# Fitting a minibinder to a Beta/Gamma crystallin

How can a small helical protein cover a patch of aromatic and aliphatic side chains while accommodating the charged groups around it? That is the problem posed by this site on a Beta/Gamma crystallin from Rhodobacterales, where strands carrying hydrophobic residues lie among loops rich in acids.

The target sequence: MILRALALLLSLAAPAAAQTPMSGAEFEAYTTGKTLYFSSGDVPYGVEEYFPGRRVRWSFLDGECKDGTWYEAQDHICFEYEDDTPAQCWQFFEGPTGLRARFQGDSPDRELYETHQADEPMYCKGPRVGA

The starting binder, 94 residues long: STEERLERLLDVIEQFGDNAILVAPRAFGIVLRILEAEPDSEDAQRLLEIVRRYYRAHQEAAARGEEVSEEVEEGFLRELREEAERQLEEVRRQ

Here is the predicted structure of the unmutated complex.
């Protein structure tokens, strides 16, 4: 009886173990057709809509949107956006509740986390629609 | 306006200031919008260079298989905040 209760407590204390980062094919299969919301801890950070052809649309949840593409480079998924921001490369990991994203060169304790999905296109302020 | 964009930059630093990599891409975008309105702004170029130096430091550390040091991250966030505050005070004085 007591040992089973202790095992349950140990289960709760085991966050997602280190995993192999998702490949481009795995990332594409997971993301295409979805709109994913990402947070840093409890703080909402942004939303990204994923289109066929490895195309994306990002917003920092401020009503401004920017279009981009992603590609695989080694074990990273790299994003290039229309605003000339330097390419941003992330490792992605699939967890029990969604994706975790770790920026290139960062430690595991500084990840973004998928909090929820929406099946509707994200809202962008003004007429900026599409590519 | 430039004043509103500088205020937003300072808000981003306050909200995400425990994680420099979350601040940098938002800062980059805000500064680009300032430069769209004021293409010759030396002030906006100073902000942009602070962000670019951080990206370079991050890429160099990653190339060595290393994490960017806490000193580099804290320095980036402090320099960005101080320069944005200086520029905001200047804009408000005018």
């Amino acid at each position: 009886m007591i040992l089973r209760a202790l095992a349950l407590l140990l289960s709760l204390a085991a966050p997602a173990a280190a995993q192999t980062p998702m490949s481009g094919a795995e990332f594409e299969a997971y993301t295409t057709g979805k709109t994913l919301y990402f947070s840093s801890g409890d703080v909402p950070y942004g939303v990204e809509e994923y289109f066929p052809g490895r195309r994306v649309r990002w917003s920092f949840l401020d009503g401004e949107c920017k279009d981009g593409t992603w590609y695989e480079a080694q074990d990273h998924i790299c994003f290039e956006y229309e605003d000339d921001t330097p390419a941003q490369c992330w490792q992605f990991f699939e967890g029990p509740t969604g994706l975790r994203a770790r920026f290139q060169g960062d430690s595991p304790d500084r990840e973004l986390y998928e909090t929820h999905q929406a099946d509707e296109p994200m809202y962008c302020k003004g007429p900026r629609v599409g590519a | 306006s430039t004043e509103e964009r500088l205020e937003r930059l300072l808000d981003v630093i306050e909200q995400f200031g425990d994680n420099a990599i979350l601040v940098a891409p938002r800062a980059f975008g805000i500064v680009l919008r300032i430069l769209e309105a004021e293409p010759d702004s030396e002030d906006a170029q100073r902000l942009l260079e602070i962000v670019r130096r951080y990206y370079r430091a991050h890429q160099e550390a990653a190339a060595r298989g290393e994490e960017v040091s806490e000193e580099v991250e804290e320095g980036f966030l402090r320099e960005l905040r101080e320069e944005a505050e200086r520029q905001l005070e200047e804009v408000r004085r005018q």

All structures and binding outcomes here are computed by a predictive model, and none is measured. Each variant is built on and compared with the reference, the best design so far. Substitutions are always in the binder.

## Y55W

Q: Y55, in helix 3, rests against target P86. What does tryptophan do here?

A: Predicted affinity rises, and Y55W enters the reference. W55 keeps P86 and adds target T85, Q88 and F103, so the larger ring probably covers more of the surface.

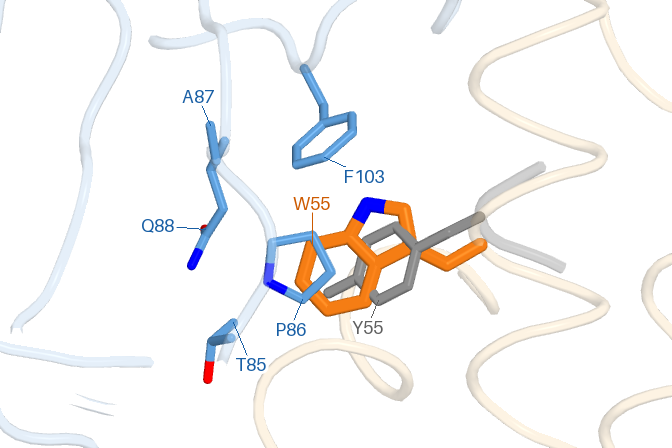
Y55W with target T85, P86, A87, Q88 and F103, showing the old side chain in gray, the new in orange and the target in blue. Here and below, any dashes link polar atoms that lie close in one sampled model; the text follows the consensus of the predictions, so the two can differ.

## L22T and R26E

Q: In helix 2, L22 touches target Y45 and L112, with a backbone hydrogen bond to Y45, while R26 lies against target F60. What if they become threonine and glutamate?

A: The pair is predicted to diminish binding and is dropped. The binder sits differently, with both new residues meeting target Y37. Neither substitution can be blamed alone.

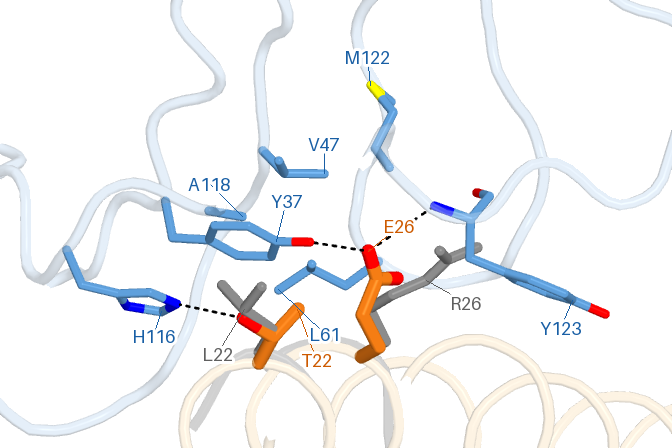
L22T and R26E near target Y37, L61, H116 and Y123, with the old binder overlaid on the new pose.

## D18G

Q: Loop residue D18 only grazes target R110. Does removing its side chain matter?

A: Predicted affinity holds about level, and the reference keeps D18. The glycine backbone hydrogen-bonds to R110, and the aspartate side chain seems dispensable.

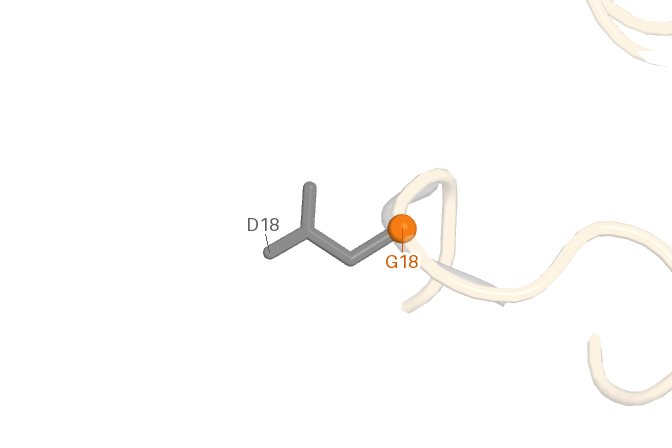
D18G, with no target residue near enough to draw.

## L22A

Q: What follows if L22, lying against target Y45 and L112, is trimmed to alanine?

A: Predicted affinity falls sharply, so leucine stays. A22 keeps its Y45 contacts but loses L112, and binder R5 and R8 lose salt bridges to target E64. Leucine's nonpolar bulk probably helps seat the binder.

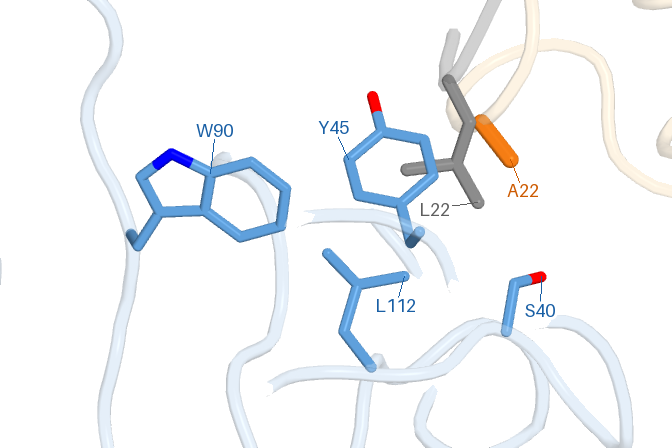
L22A with target S40, Y45, W90 and L112.

## R5H

Q: R5, in helix 1, forms a salt bridge with target E64. How does histidine compare?

A: It is predicted to be harmless, though it is not adopted. H5 makes no lasting target contact, suggesting that this bridge contributes little.

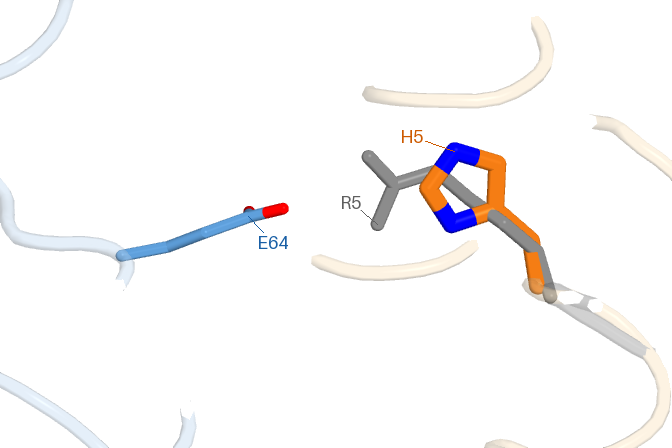
R5H with target E64.

## A24V

Q: A24, in helix 2, has no stable contact with the target. What does valine change?

A: By the model, this variant is more likely to bind, and it becomes the reference. V24 has no stable target contact either, so the contacts do not explain the gain. Better packing within the binder is one possibility.

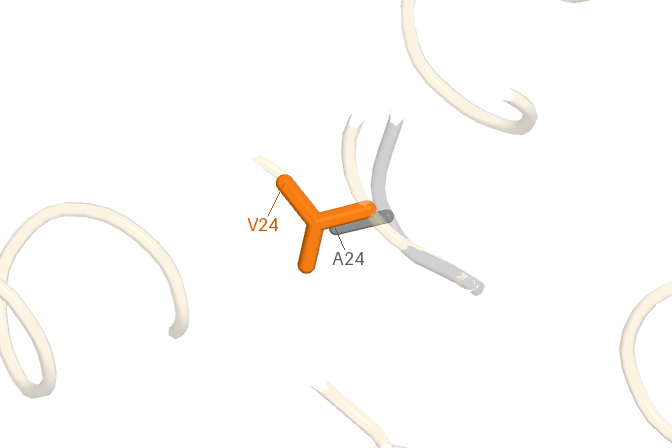
A24V, with no target residue close enough to show.

## H58N

Q: H58, in helix 3, leans on target F103 and hydrogen-bonds to the backbone of target Q104. How does asparagine fare?

A: Predicted affinity falls, and histidine remains. N58 scarcely reaches either partner. It can form hydrogen bonds, but is probably too small to replace the ring.

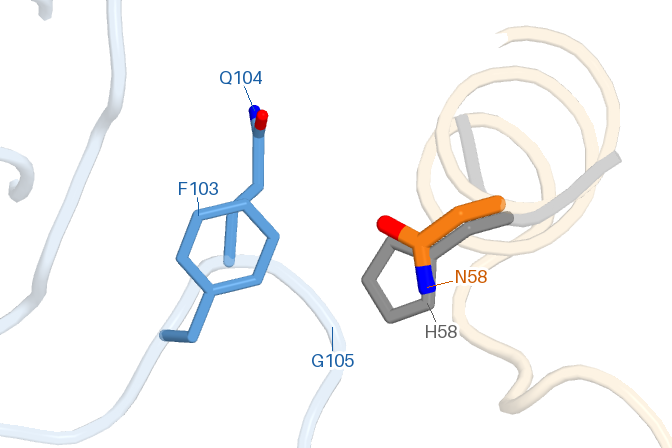
H58N with target F103, Q104 and G105.

## R26F

Q: R26 lies against target F60. What happens with phenylalanine in its place?

A: Predicted binding is essentially unchanged, so the reference stands. F26 touches target Y45 as well as F60, but extra contact need not bring a net benefit.

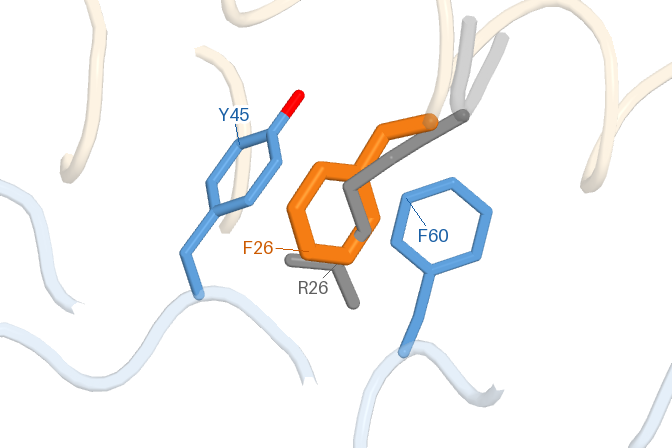
R26F with target Y45 and F60.

## L22M and A62K

Q: L22 contacts target Y45 and L112, while A62, in helix 3, brushes target Q104 and G105. What do methionine and lysine do?

A: The model finds this variant far less likely to bind, and it is discarded. No reliable pose emerges, so there are no new contacts to interpret and the two effects cannot be separated.

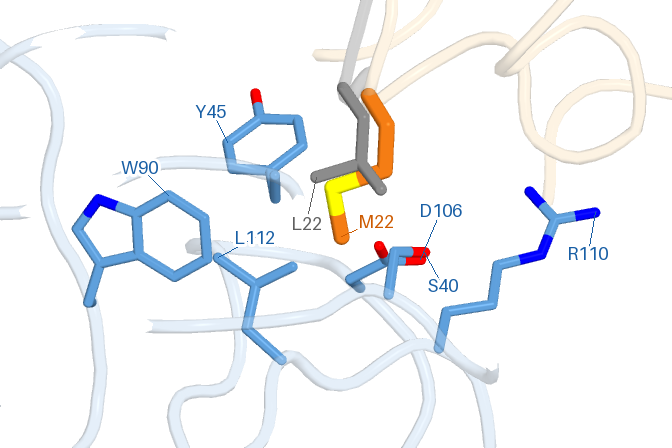
L22M with nearby target residues, including Y45, W90 and L112.

## L22R

Q: Suppose L22, beside target Y45 and L112, becomes arginine. Which way does the prediction go?

A: The substitution is predicted to be harmful and is set aside. R22 keeps leucine's contacts and adds target W90, a salt bridge to D106 and a hydrogen bond to the R110 backbone. Binder N19, however, loses its bond to D106. Drawing a charge out of water into hydrophobic surroundings may cost more than these contacts repay.

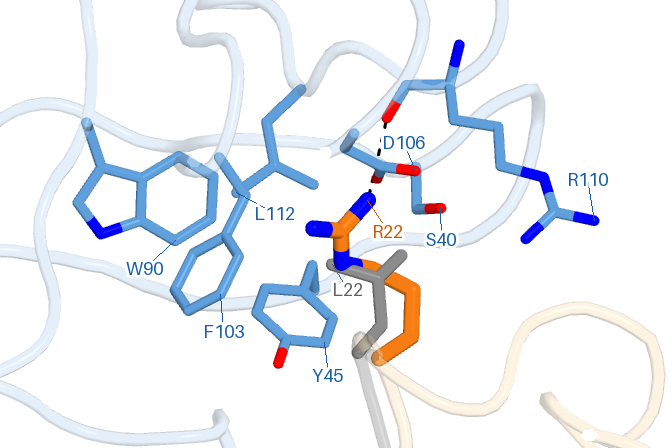
L22R among target residues including Y45, W90, D106, R110 and L112.

## F28R

Q: F28, in helix 2, covers target T85 and P86 in an acidic loop. What does arginine bring?

A: Predicted affinity falls, and F28 is retained. R28 hydrogen-bonds to target T85 and the D84 backbone but leaves P86. Nonpolar contact with that proline appears more valuable.

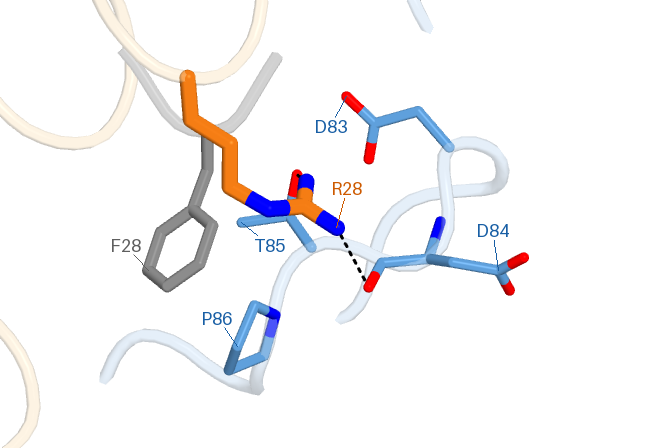
F28R with target D83, D84, T85 and P86.

## R5W and L22V

Q: R5 pairs with target E64, and L22 touches target Y45 and L112. What comes of tryptophan and valine?

A: Together they are predicted to diminish binding, and neither is kept. W5 only skims E64, while V22 retains leucine's partners. Since R5H is tolerated, the shorter valine is the likelier cause, though it is not tested alone.

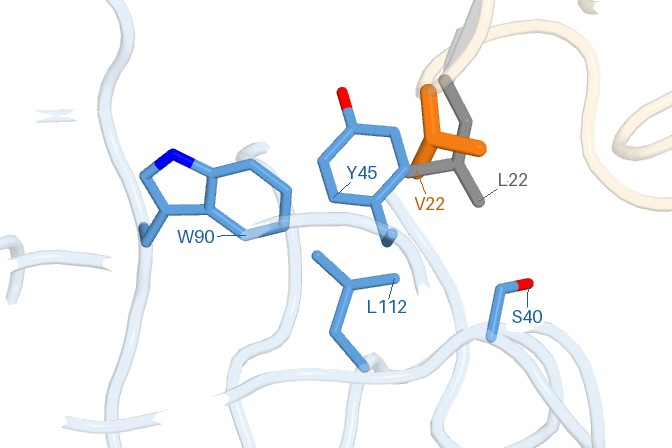
L22V with target S40, Y45, W90 and L112.

## A62R

Q: A62 lightly touches target Q104 and G105. What if it grows to arginine?

A: Predicted affinity falls steeply, so alanine stays. R62 presses against both residues, while binder N19 loses a hydrogen bond to target R110. Added bulk or charge may disturb the fit along this target loop.

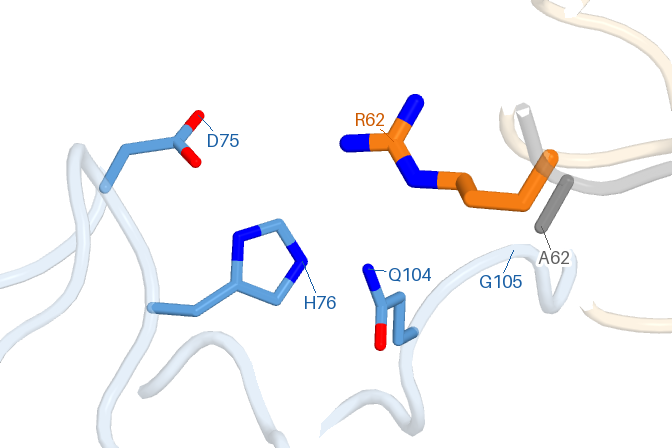
A62R with target D75, H76, Q104 and G105.

## R8W and F28M

Q: R8, in helix 1, grazes target D62, and F28 covers target T85 and P86. How do tryptophan and methionine compare?

A: The pair is predicted to be harmless, and the reference is unchanged. W8 just brushes target E64, while M28 keeps T85 and P86, consistent with a need for nonpolar contact that requires no ring.

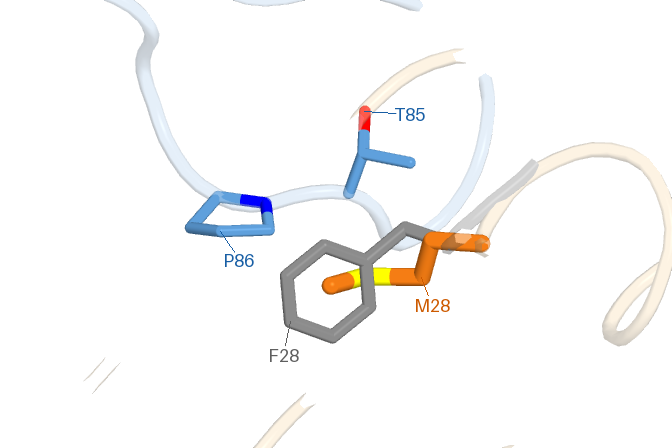
F28M with target T85 and P86.

## R5E and I21T

Q: R5 pairs with target E64, and I21, in helix 2, rests on target F103. What follows with glutamate and threonine?

A: By the model, binding becomes less likely, and both are dropped. E5 loses steady contact, while T21 keeps F103 and hydrogen-bonds to target D106. Repulsion near E64 or a more polar partner for F103 could be responsible.

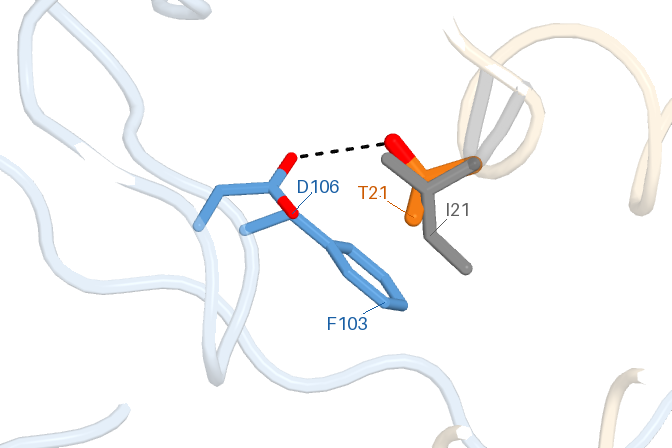
I21T with target F103 and D106.

## Q15R and R26Y

Q: Q15, in helix 1, has no lasting target contact in the reference, and R26 lies against target F60. What do arginine and tyrosine do?

A: They are predicted to boost binding, and both join the reference. R15 grazes target P44, while Y26 keeps F60 and hydrogen-bonds to target D62. The neutral R26F result suggests that the hydroxyl matters, but Q15R may contribute too.

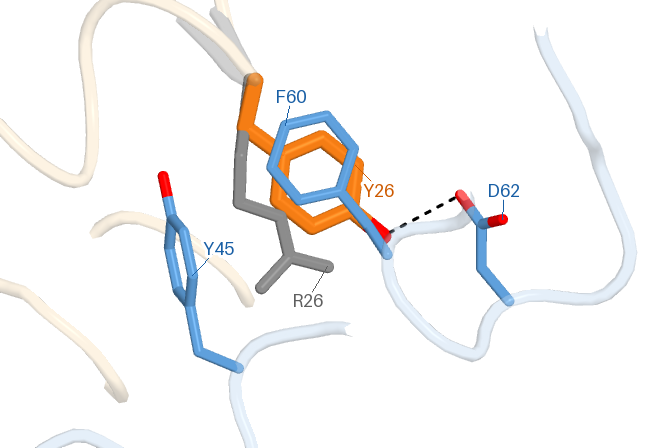
R26Y with target Y45, F60 and D62.

## A62R and E67K

Q: A62 now rests on target Q104, and loop residue E67 sits near the like charge of target D106. What happens with arginine and lysine?

A: Predicted affinity falls, and the reference stands. The binder docks differently, with R62 skimming target T97, E114 and T115 and K67 finding no steady partner. A62R is suspect from its earlier result, while the effect of E67K alone is unknown.

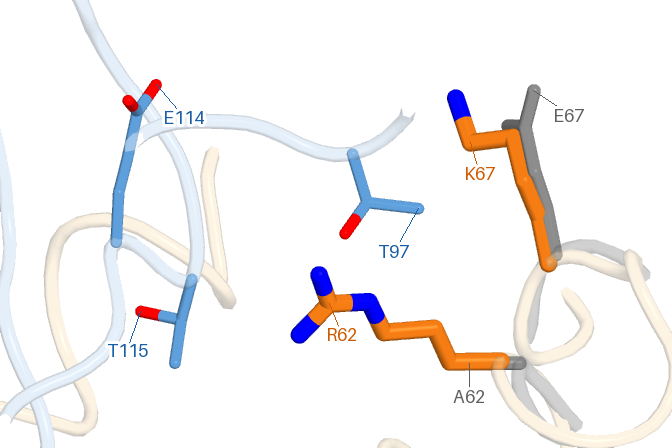
A62R and E67K with target T97, E114 and T115, the old binder overlaid on the new pose.

## What the target wants

The best design carries Q15R, A24V, R26Y and Y55W, and by the model it is far more likely to bind than the start.

Its sequence: STEERLERLLDVIERFGDNAILVVPYAFGIVLRILEAEPDSEDAQRLLEIVRRYWRAHQEAAARGEEVSEEVEEGFLRELREEAERQLEEVRRQ

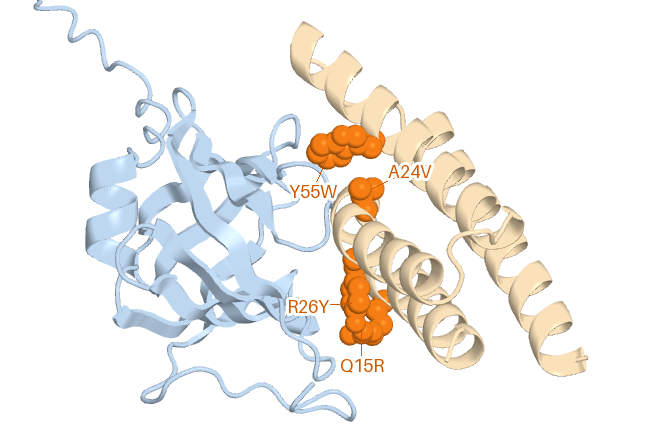
The final complex, with the target pale blue, the binder pale orange and the substituted side chains as orange spheres.

The predictions favor a hydrophobic center: leucine at 22 against target Y45 and L112, tryptophan at 55 across target P86 and F103, and a nonpolar side chain at 28, phenylalanine or apparently methionine, over target T85 and P86. Isoleucine at 21 also meets F103, though its role is not isolated.

Around this center, they favor rings that both pack and hydrogen-bond: histidine at 58 for target F103 and Q104, and tyrosine at 26, tested alongside R15, for target F60 and D62. Valine at 24 is predicted to help without steady target contact.

They disfavor shrinking or charging position 22, arginine at 28 or 62, and asparagine at 58. Despite the acidic loops, new polar contacts are not predicted to make up for replacing the hydrophobic side chains at 22 and 28.